# Substitutions in a nanobody designed against a transposase IS200-like protein

Target, a transposase IS200-like domain-containing protein from Cyanophyceae (possibly a single domain of it): MQKPKLKIFQRRLPHWELDGAVYFITFNTWEKLELSLEAREIVFNSCLFFDKNRYRIFVLVVMTNHVHLLIQPLLKSENEFWSLSNIMKSIKGYSAKQIPKVMKHLGTVWQDERYDRIIRNDEEFQQYWEYLRQNPVKAGLSSSPENYPFFWQLPE

Starting binder, a 117-residue nanobody (VHH): QVQLQESGGGLVQAGGSLRLSCKASGISSRFEFNTWYRQAPGKERELVALINWYGQSVTVDSVKGRFTISRDNVQNTVYLEMNNLKPEDTAVYYCNAFSSSERDYYWGQGTQVTVSS

Co-folded model of the target and the binder:
Amino acid sequence: MQKPKLKIFQRRLPHWELDGAVYFITFNTWEKLELSLEAREIVFNSCLFFDKNRYRIFVLVVMTNHVHLLIQPLLKSENEFWSLSNIMKSIKGYSAKQIPKVMKHLGTVWQDERYDRIIRNDEEFQQYWEYLRQNPVKAGLSSSPENYPFFWQLPE
Amino acid sequence: QVQLQESGGGLVQAGGSLRLSCKASGISSRFEFNTWYRQAPGKERELVALINWYGQSVTVDSVKGRFTISRDNVQNTVYLEMNNLKPEDTAVYYCNAFSSSERDYYWGQGTQVTVSS
């Protein structure tokens, strides 16, 4: 039986006006703190905690000292989307409380600043998706994208 | 609801093998991760292996090549196959799961593994 594999297939950017913008986001640990396996699981789960409620995640990868997301804020009310700032506070807040406990780490977990960029078209969406998918391989954390457990993509 | 039950522990001679099982009941959701931890007497609980829903897994260096984590999504069961067991593997082994839809973590009660020299 052939094992499931992460396939590159043509993904289309959601209709922006009706569904909100899609963002590529990177956020980093403070002073390059290296996240343990348990810490990476906590971060991964923190990202998915409000998935399909406050935002929709398309692609997520948790690296040893940074996280990449393709994410779309959802409606908070009739005319207002959840802000990136509130989304990031939710994701960082829980993990910032838990990671010091599991790693016996004193001090700050996350840098305050993040990188974000609006995804403008289908070509960019596919480029960033493949970038996230290949990130663990390029970093030497996995032999193939299929073997890295802290990678997630929205099912078809 | 959701309950996790470990089984398959016991007493084994060094060099031997055991297969631990973690069966989930009361489930209406999937688990994003399933994880095995162990706790030896007088020591803190430590992560041993984890596996995601798609079967992608990792083990810690101290058991790499000796332990294998796997899952059966039809049976809602996660396994830890332990080979070439050593006395330092003696511990209570716990399974743990995270469900994003339930927004919660679940723990089993643990199963004892004792490796005699």

The site combines a helical stretch of the target, from L37 to F50, with a segment near its C terminus that includes E146, P149 and F150. In the starting design, the binder's CDR1 residue F33 touches both, CDR2 lies mainly along the C-terminal segment, and CDR3 covers target N45, L48, F49 and F50. Residues are numbered sequentially along each chain, without an antibody numbering scheme.

All structures and binding outcomes here are computed predictions, with no experimental measurement behind them. Each mutant is made from, and compared with, the best design so far, called the incumbent.

## N34T

N34T leaves the predicted hold of the binder on the target tighter than that of the starting design. This CDR1 position makes no persistent contact with the target as either asparagine or threonine, so the contacts do not explain the gain. One possibility is that the β-branched threonine steadies the backbone between binder F33 and T35, which both touch the target. The mutant becomes the incumbent.

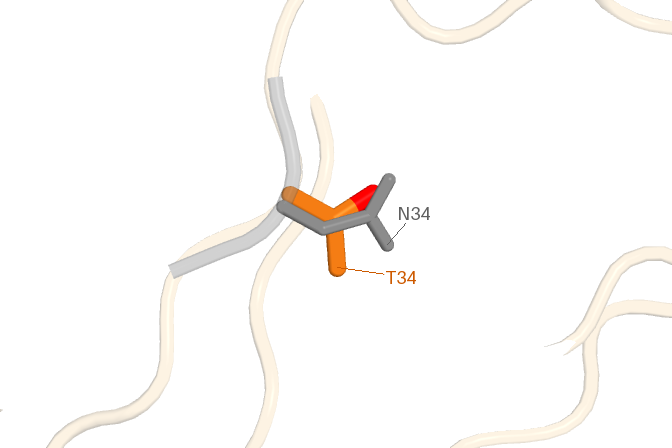
N34T, with no target residue near enough to draw; in the close-ups, the old side chain is gray, the new one orange and target residues blue. The close-ups each come from a single predicted structure, whose polar contacts are dashed; the discussion ignores those that don't recur across predictions.

## F33M and G55D

For predicted binding to the target, the combination of F33M and G55D is beneficial. In CDR1, F33 packs against target E41, F44, P149 and F150, and the more flexible methionine keeps these contacts except for P149. In CDR2, G55 only grazes target K3, whereas aspartate rests against that lysine and forms a salt bridge with it.

Nearby, binder Y37 moves its hydrogen bond from target E38 to E41, and binder T35 and L50 also come to lie against E41. The new charge pair is a plausible source of the gain, but neither substitution is tested alone, so neither can be credited. Both are carried forward.

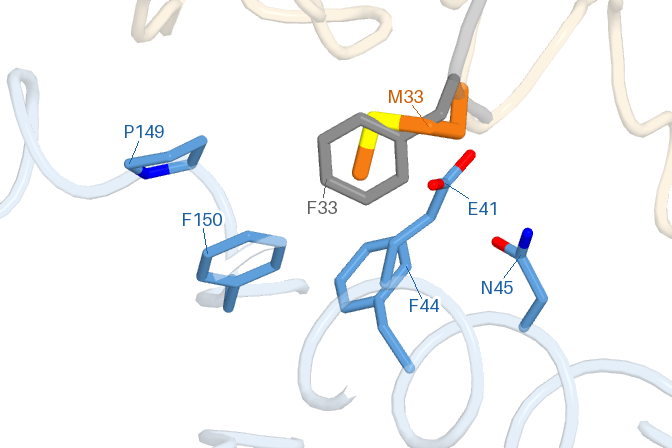
F33M, shown with target E41, F44, N45, P149 and F150.

## F98Y

Put simply, F98Y is predicted to make this binder stick to the target far less tightly. The incumbent's F98, in CDR3, lies against target N45, L48 and F49, while the mutant yields no reliable model of the complex. Tyrosine adds only a hydroxyl group, which suggests that this largely nonpolar patch lacks either room or a hydrogen-bond partner for it. F98 is retained.

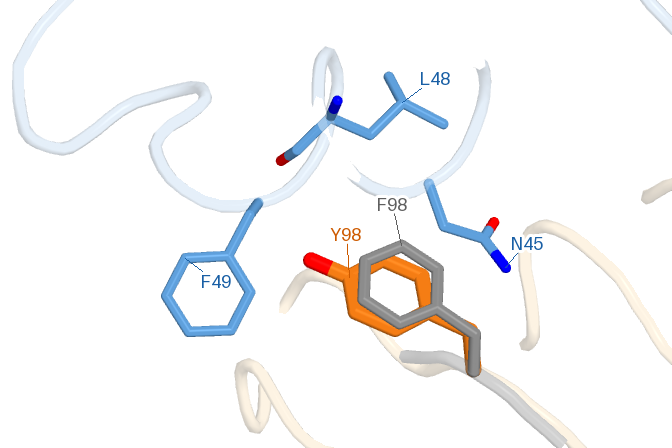
F98Y, shown with target N45, L48 and F49.

## F98L

Against the target, the F98L variant is computed to perform much worse than the incumbent. Leucine still touches target N45 but no longer reaches L48 or F49. Binder M33 also loses contact with target E41, and binder S100 loses a hydrogen bond to the backbone of target L48. Taken with F98Y, this suggests that the patch needs the reach of an aromatic ring without a polar tip. The substitution is discarded.

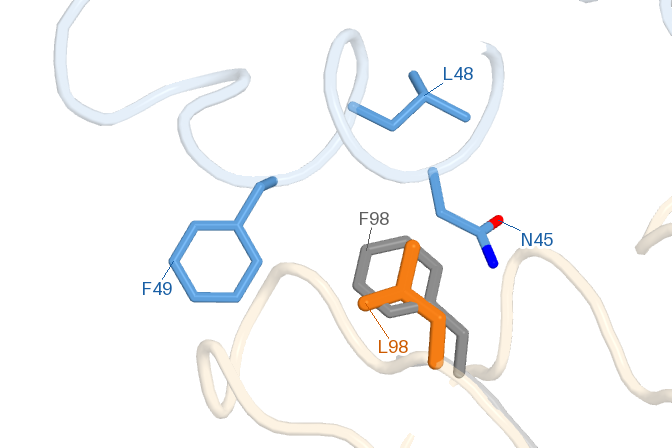
F98L, shown with target N45, L48 and F49.

## R103Y

If the binder is given R103Y, it will likely bind the target far worse, according to the prediction. R103, in CDR3, lies across target F49, F50 and N53. Tyrosine leaves the phenylalanines, packing instead against K52 and N53 and hydrogen bonding to the backbone of D51 and K52.

Contacts appear elsewhere, including binder Y105 with target F49, but others disappear, including the S100 hydrogen bond to target L48. The new interactions apparently do not replace what arginine supplies on the aromatic surface, and R103 stays.

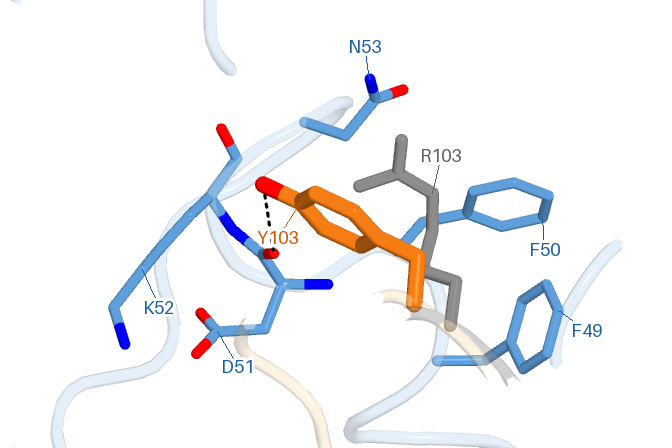
R103Y, shown with target F49, F50, D51, K52 and N53.

## R103K

Carrying R103K, the nanobody is predicted to be a much weaker binder than the incumbent. Lysine keeps the positive charge and the packing against target F49, F50 and N53, and even adds a hydrogen bond to the backbone of D51. The only contact lost is again the bond from binder S100 to target L48.

These changes hardly explain so large a drop. Arginine's flat guanidinium group may suit the phenylalanines in a way that neither lysine's amine nor the displaced tyrosine reproduces. The incumbent is unchanged.

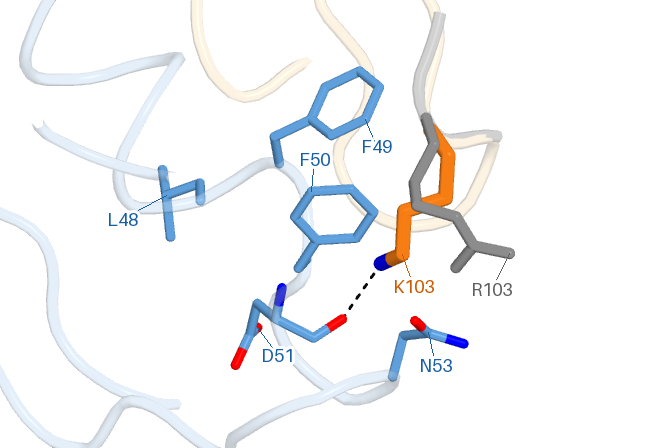
R103K, shown with target L48, F49, F50, D51 and N53.

## M33E and R103W

Together, M33E and R103W leave the modelled hold of the binder on the target far looser than the incumbent's. No dependable binding pose emerges, so the new contacts are unknown. Glutamate would put a negative charge where M33 meets target F44, F150 and the already acidic E41. Tryptophan would replace the arginine that lies on target F49 and F50. Either change could be responsible, and neither is kept.

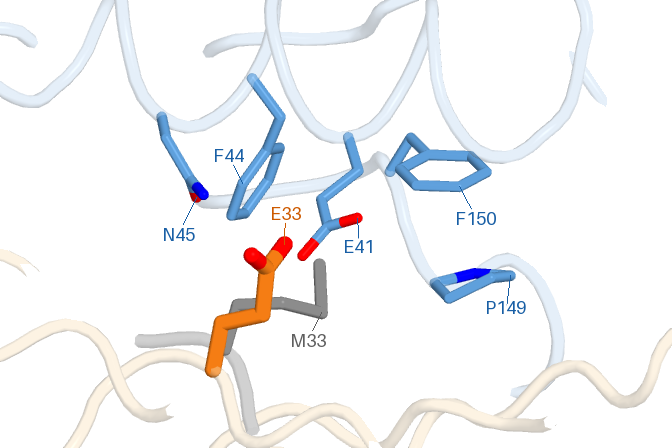
M33E, with the variant laid onto the earlier design's pose, shown with target E41, F44, N45, P149 and F150.

## M33N

For computed binding to the target, M33N is strongly detrimental. Asparagine forms a hydrogen bond to target N45 but gives up methionine's packing against E41, F44 and F150. Among other changes, binder L50 parts from target P149, and binder R103 from target N53.

Position 33 therefore seems to need a sizeable nonpolar side chain to cover the target's aromatic rings, as phenylalanine and methionine both do. This reading also fits the mutant containing M33E. M33 is retained.

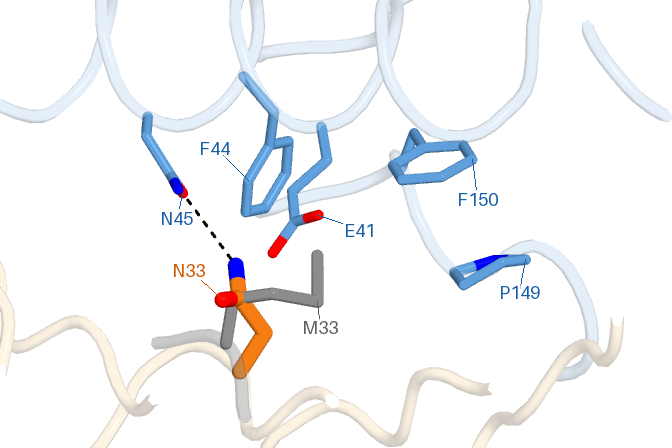
M33N, shown with target E41, F44, N45, P149 and F150.

## T35R

Put simply, T35R is expected to make this binder stick to the target much less tightly. T35, in CDR1, both touches and hydrogen bonds to target E41. Arginine could in principle pair with that glutamate, yet no convincing complex is modelled. The likely difficulty is size, since binder M33, Y37 and L50 also crowd around E41. The substitution is dropped.

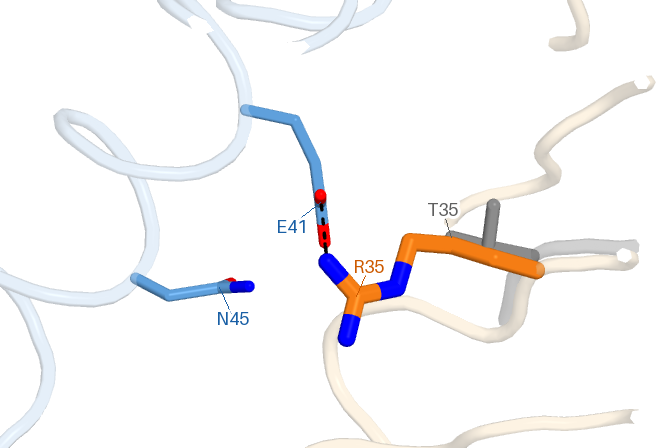
T35R, shown with target E41 and N45.

## Q56G

Against the target, the Q56G variant is predicted to perform better than the incumbent. Q56, in CDR2, lies along target E146 through P149 and hydrogen bonds to the backbone of P145 and E146. Glycine gives up that packing and makes a backbone-to-backbone hydrogen bond with E146.

Binder N52 gains hydrogen bonds to the backbone of target Y148 and F151, and binder R30 reaches target P155. Some contacts go, including binder M33 with target E41 and binder E32 with target W152. Removing the side chain may let CDR2 settle more snugly against the target's main chain. This mutant becomes the incumbent.

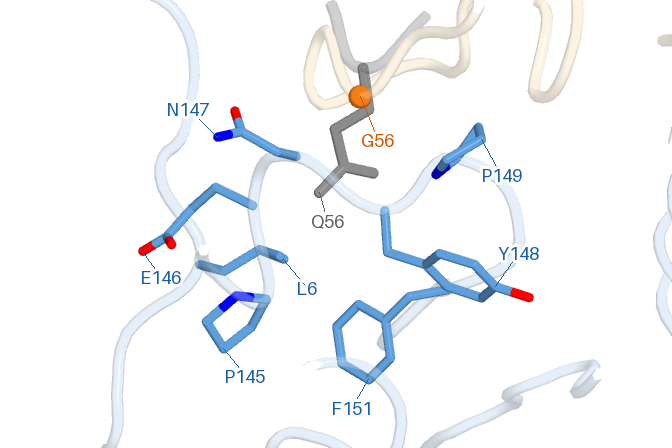
Q56G, shown with target L6, P145, E146, N147, Y148, P149 and F151.

## S57A

If the binder is given S57A, it is expected to bind the target about as well as before. Serine and alanine at this CDR2 position both merely brush target N147 and P149, so the hydroxyl appears to add little. The incumbent stands, with S57.

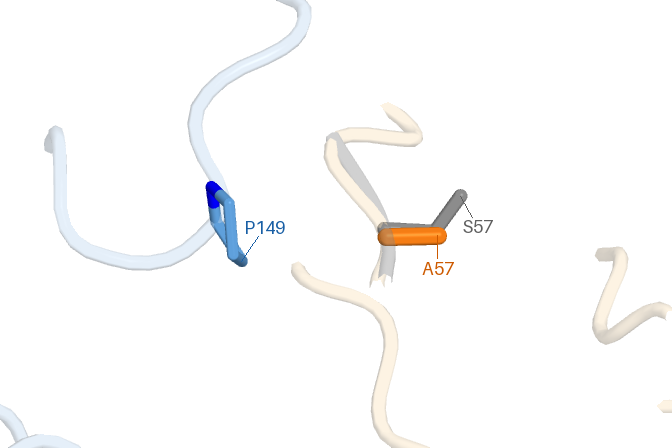
S57A, shown with target P149.

## S57A and V58A

Carrying S57A and V58A, the nanobody is predicted to be much the same binder as the incumbent. Position 57 remains marginal. V58, also in CDR2, contacts target L37 and P149, while the shorter alanine keeps only L37. Binder framework residue L47 now touches target L37 too, which may offset the loss. Neither substitution is adopted.

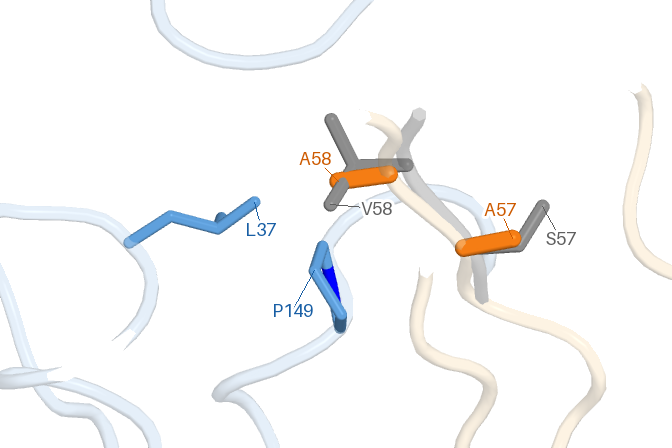
V58A and S57A, shown with target L37 and P149.

## S57A and Y105S

S57A with Y105S leaves the predicted hold of the binder on the target roughly as it was. A57 now forms a backbone-to-backbone hydrogen bond with target N147. In CDR3, Y105 rests on target N45, whereas serine makes no lasting contact.

Binder L47 gains contact with target L37, while binder R30 and L50 lose target P155 and E41, respectively. As S57A alone is neutral, the tyrosine ring seems dispensable, although small effects could be cancelling. The incumbent is kept.

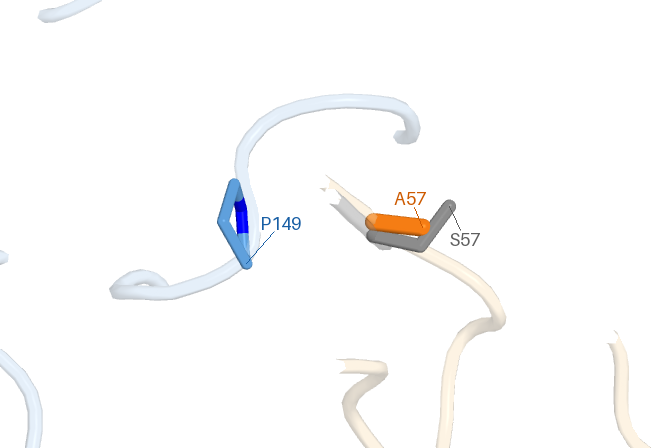
S57A, shown with target P149.

## T35Y

For modelled binding to the target, T35Y is highly detrimental. Tyrosine preserves threonine's packing and hydrogen bond with target E41 and adds a hydrogen bond to N45. The losses lie elsewhere: binder Y37 no longer bonds to target E41, binder L47 leaves target E38, and the salt bridge from binder D55 to target K3 breaks.

As with arginine, the bulk probably does not fit, here shifting the binder enough to disturb distant contacts. T35 stays.

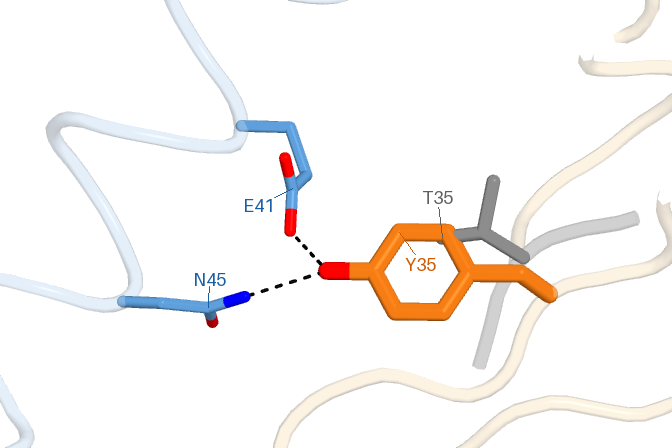
T35Y, shown with target E41 and N45.

## W53Y

Put simply, W53Y is predicted to make this binder stick to the target about as before. W53, in CDR2, only skims target P4, and tyrosine has no consistent contact. The hydrogen bonds from binder N52 to target Y148 and from binder G56 to target E146 disappear without evident cost, so they may not by themselves explain the benefit of Q56G. W53 is retained.

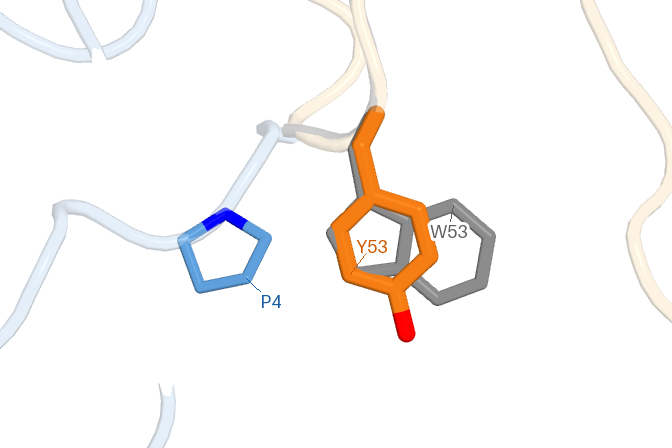
W53Y, shown with target P4.

## Final design

The best design overall is the Q56G mutant, which carries F33M, N34T, G55D and Q56G. It is predicted to bind far better than the starting design, and its interface is modelled with confidence.

Final binder: QVQLQESGGGLVQAGGSLRLSCKASGISSRFEMTTWYRQAPGKERELVALINWYDGSVTVDSVKGRFTISRDNVQNTVYLEMNNLKPEDTAVYYCNAFSSSERDYYWGQGTQVTVSS

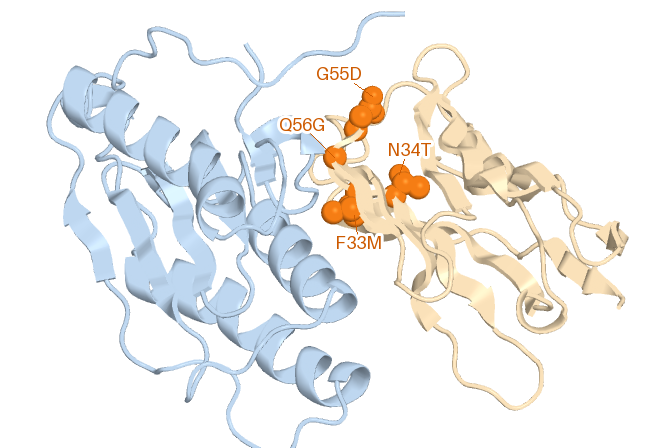
The final complex, with the target in pale blue, the binder in pale orange and the side chains that differ from the start as orange spheres.

## What the target asks of a binder

The predictions favor a nonpolar side chain such as methionine at binder position 33, against target F44 and F150, and a small hydrogen-bonding threonine at 35, facing target E41. In CDR3, they favor phenylalanine at 98, over target N45, L48 and F49, and arginine at 103, across target F49 and F50.

In CDR2, glycine is preferred to glutamine at 56, beside the backbone of target E146. Aspartate at 55 complements target K3, although its benefit is seen only together with F33M. Threonine is favored at 34 without touching the target. Binder positions 53, 57, 58 and 105 tolerate the substitutions tried.

The predictions argue against polar side chains at 33, bulky ones at 35, and even conservative replacements at 98 and 103. At those positions, an added hydrogen bond does not appear to make up for a poorer fit.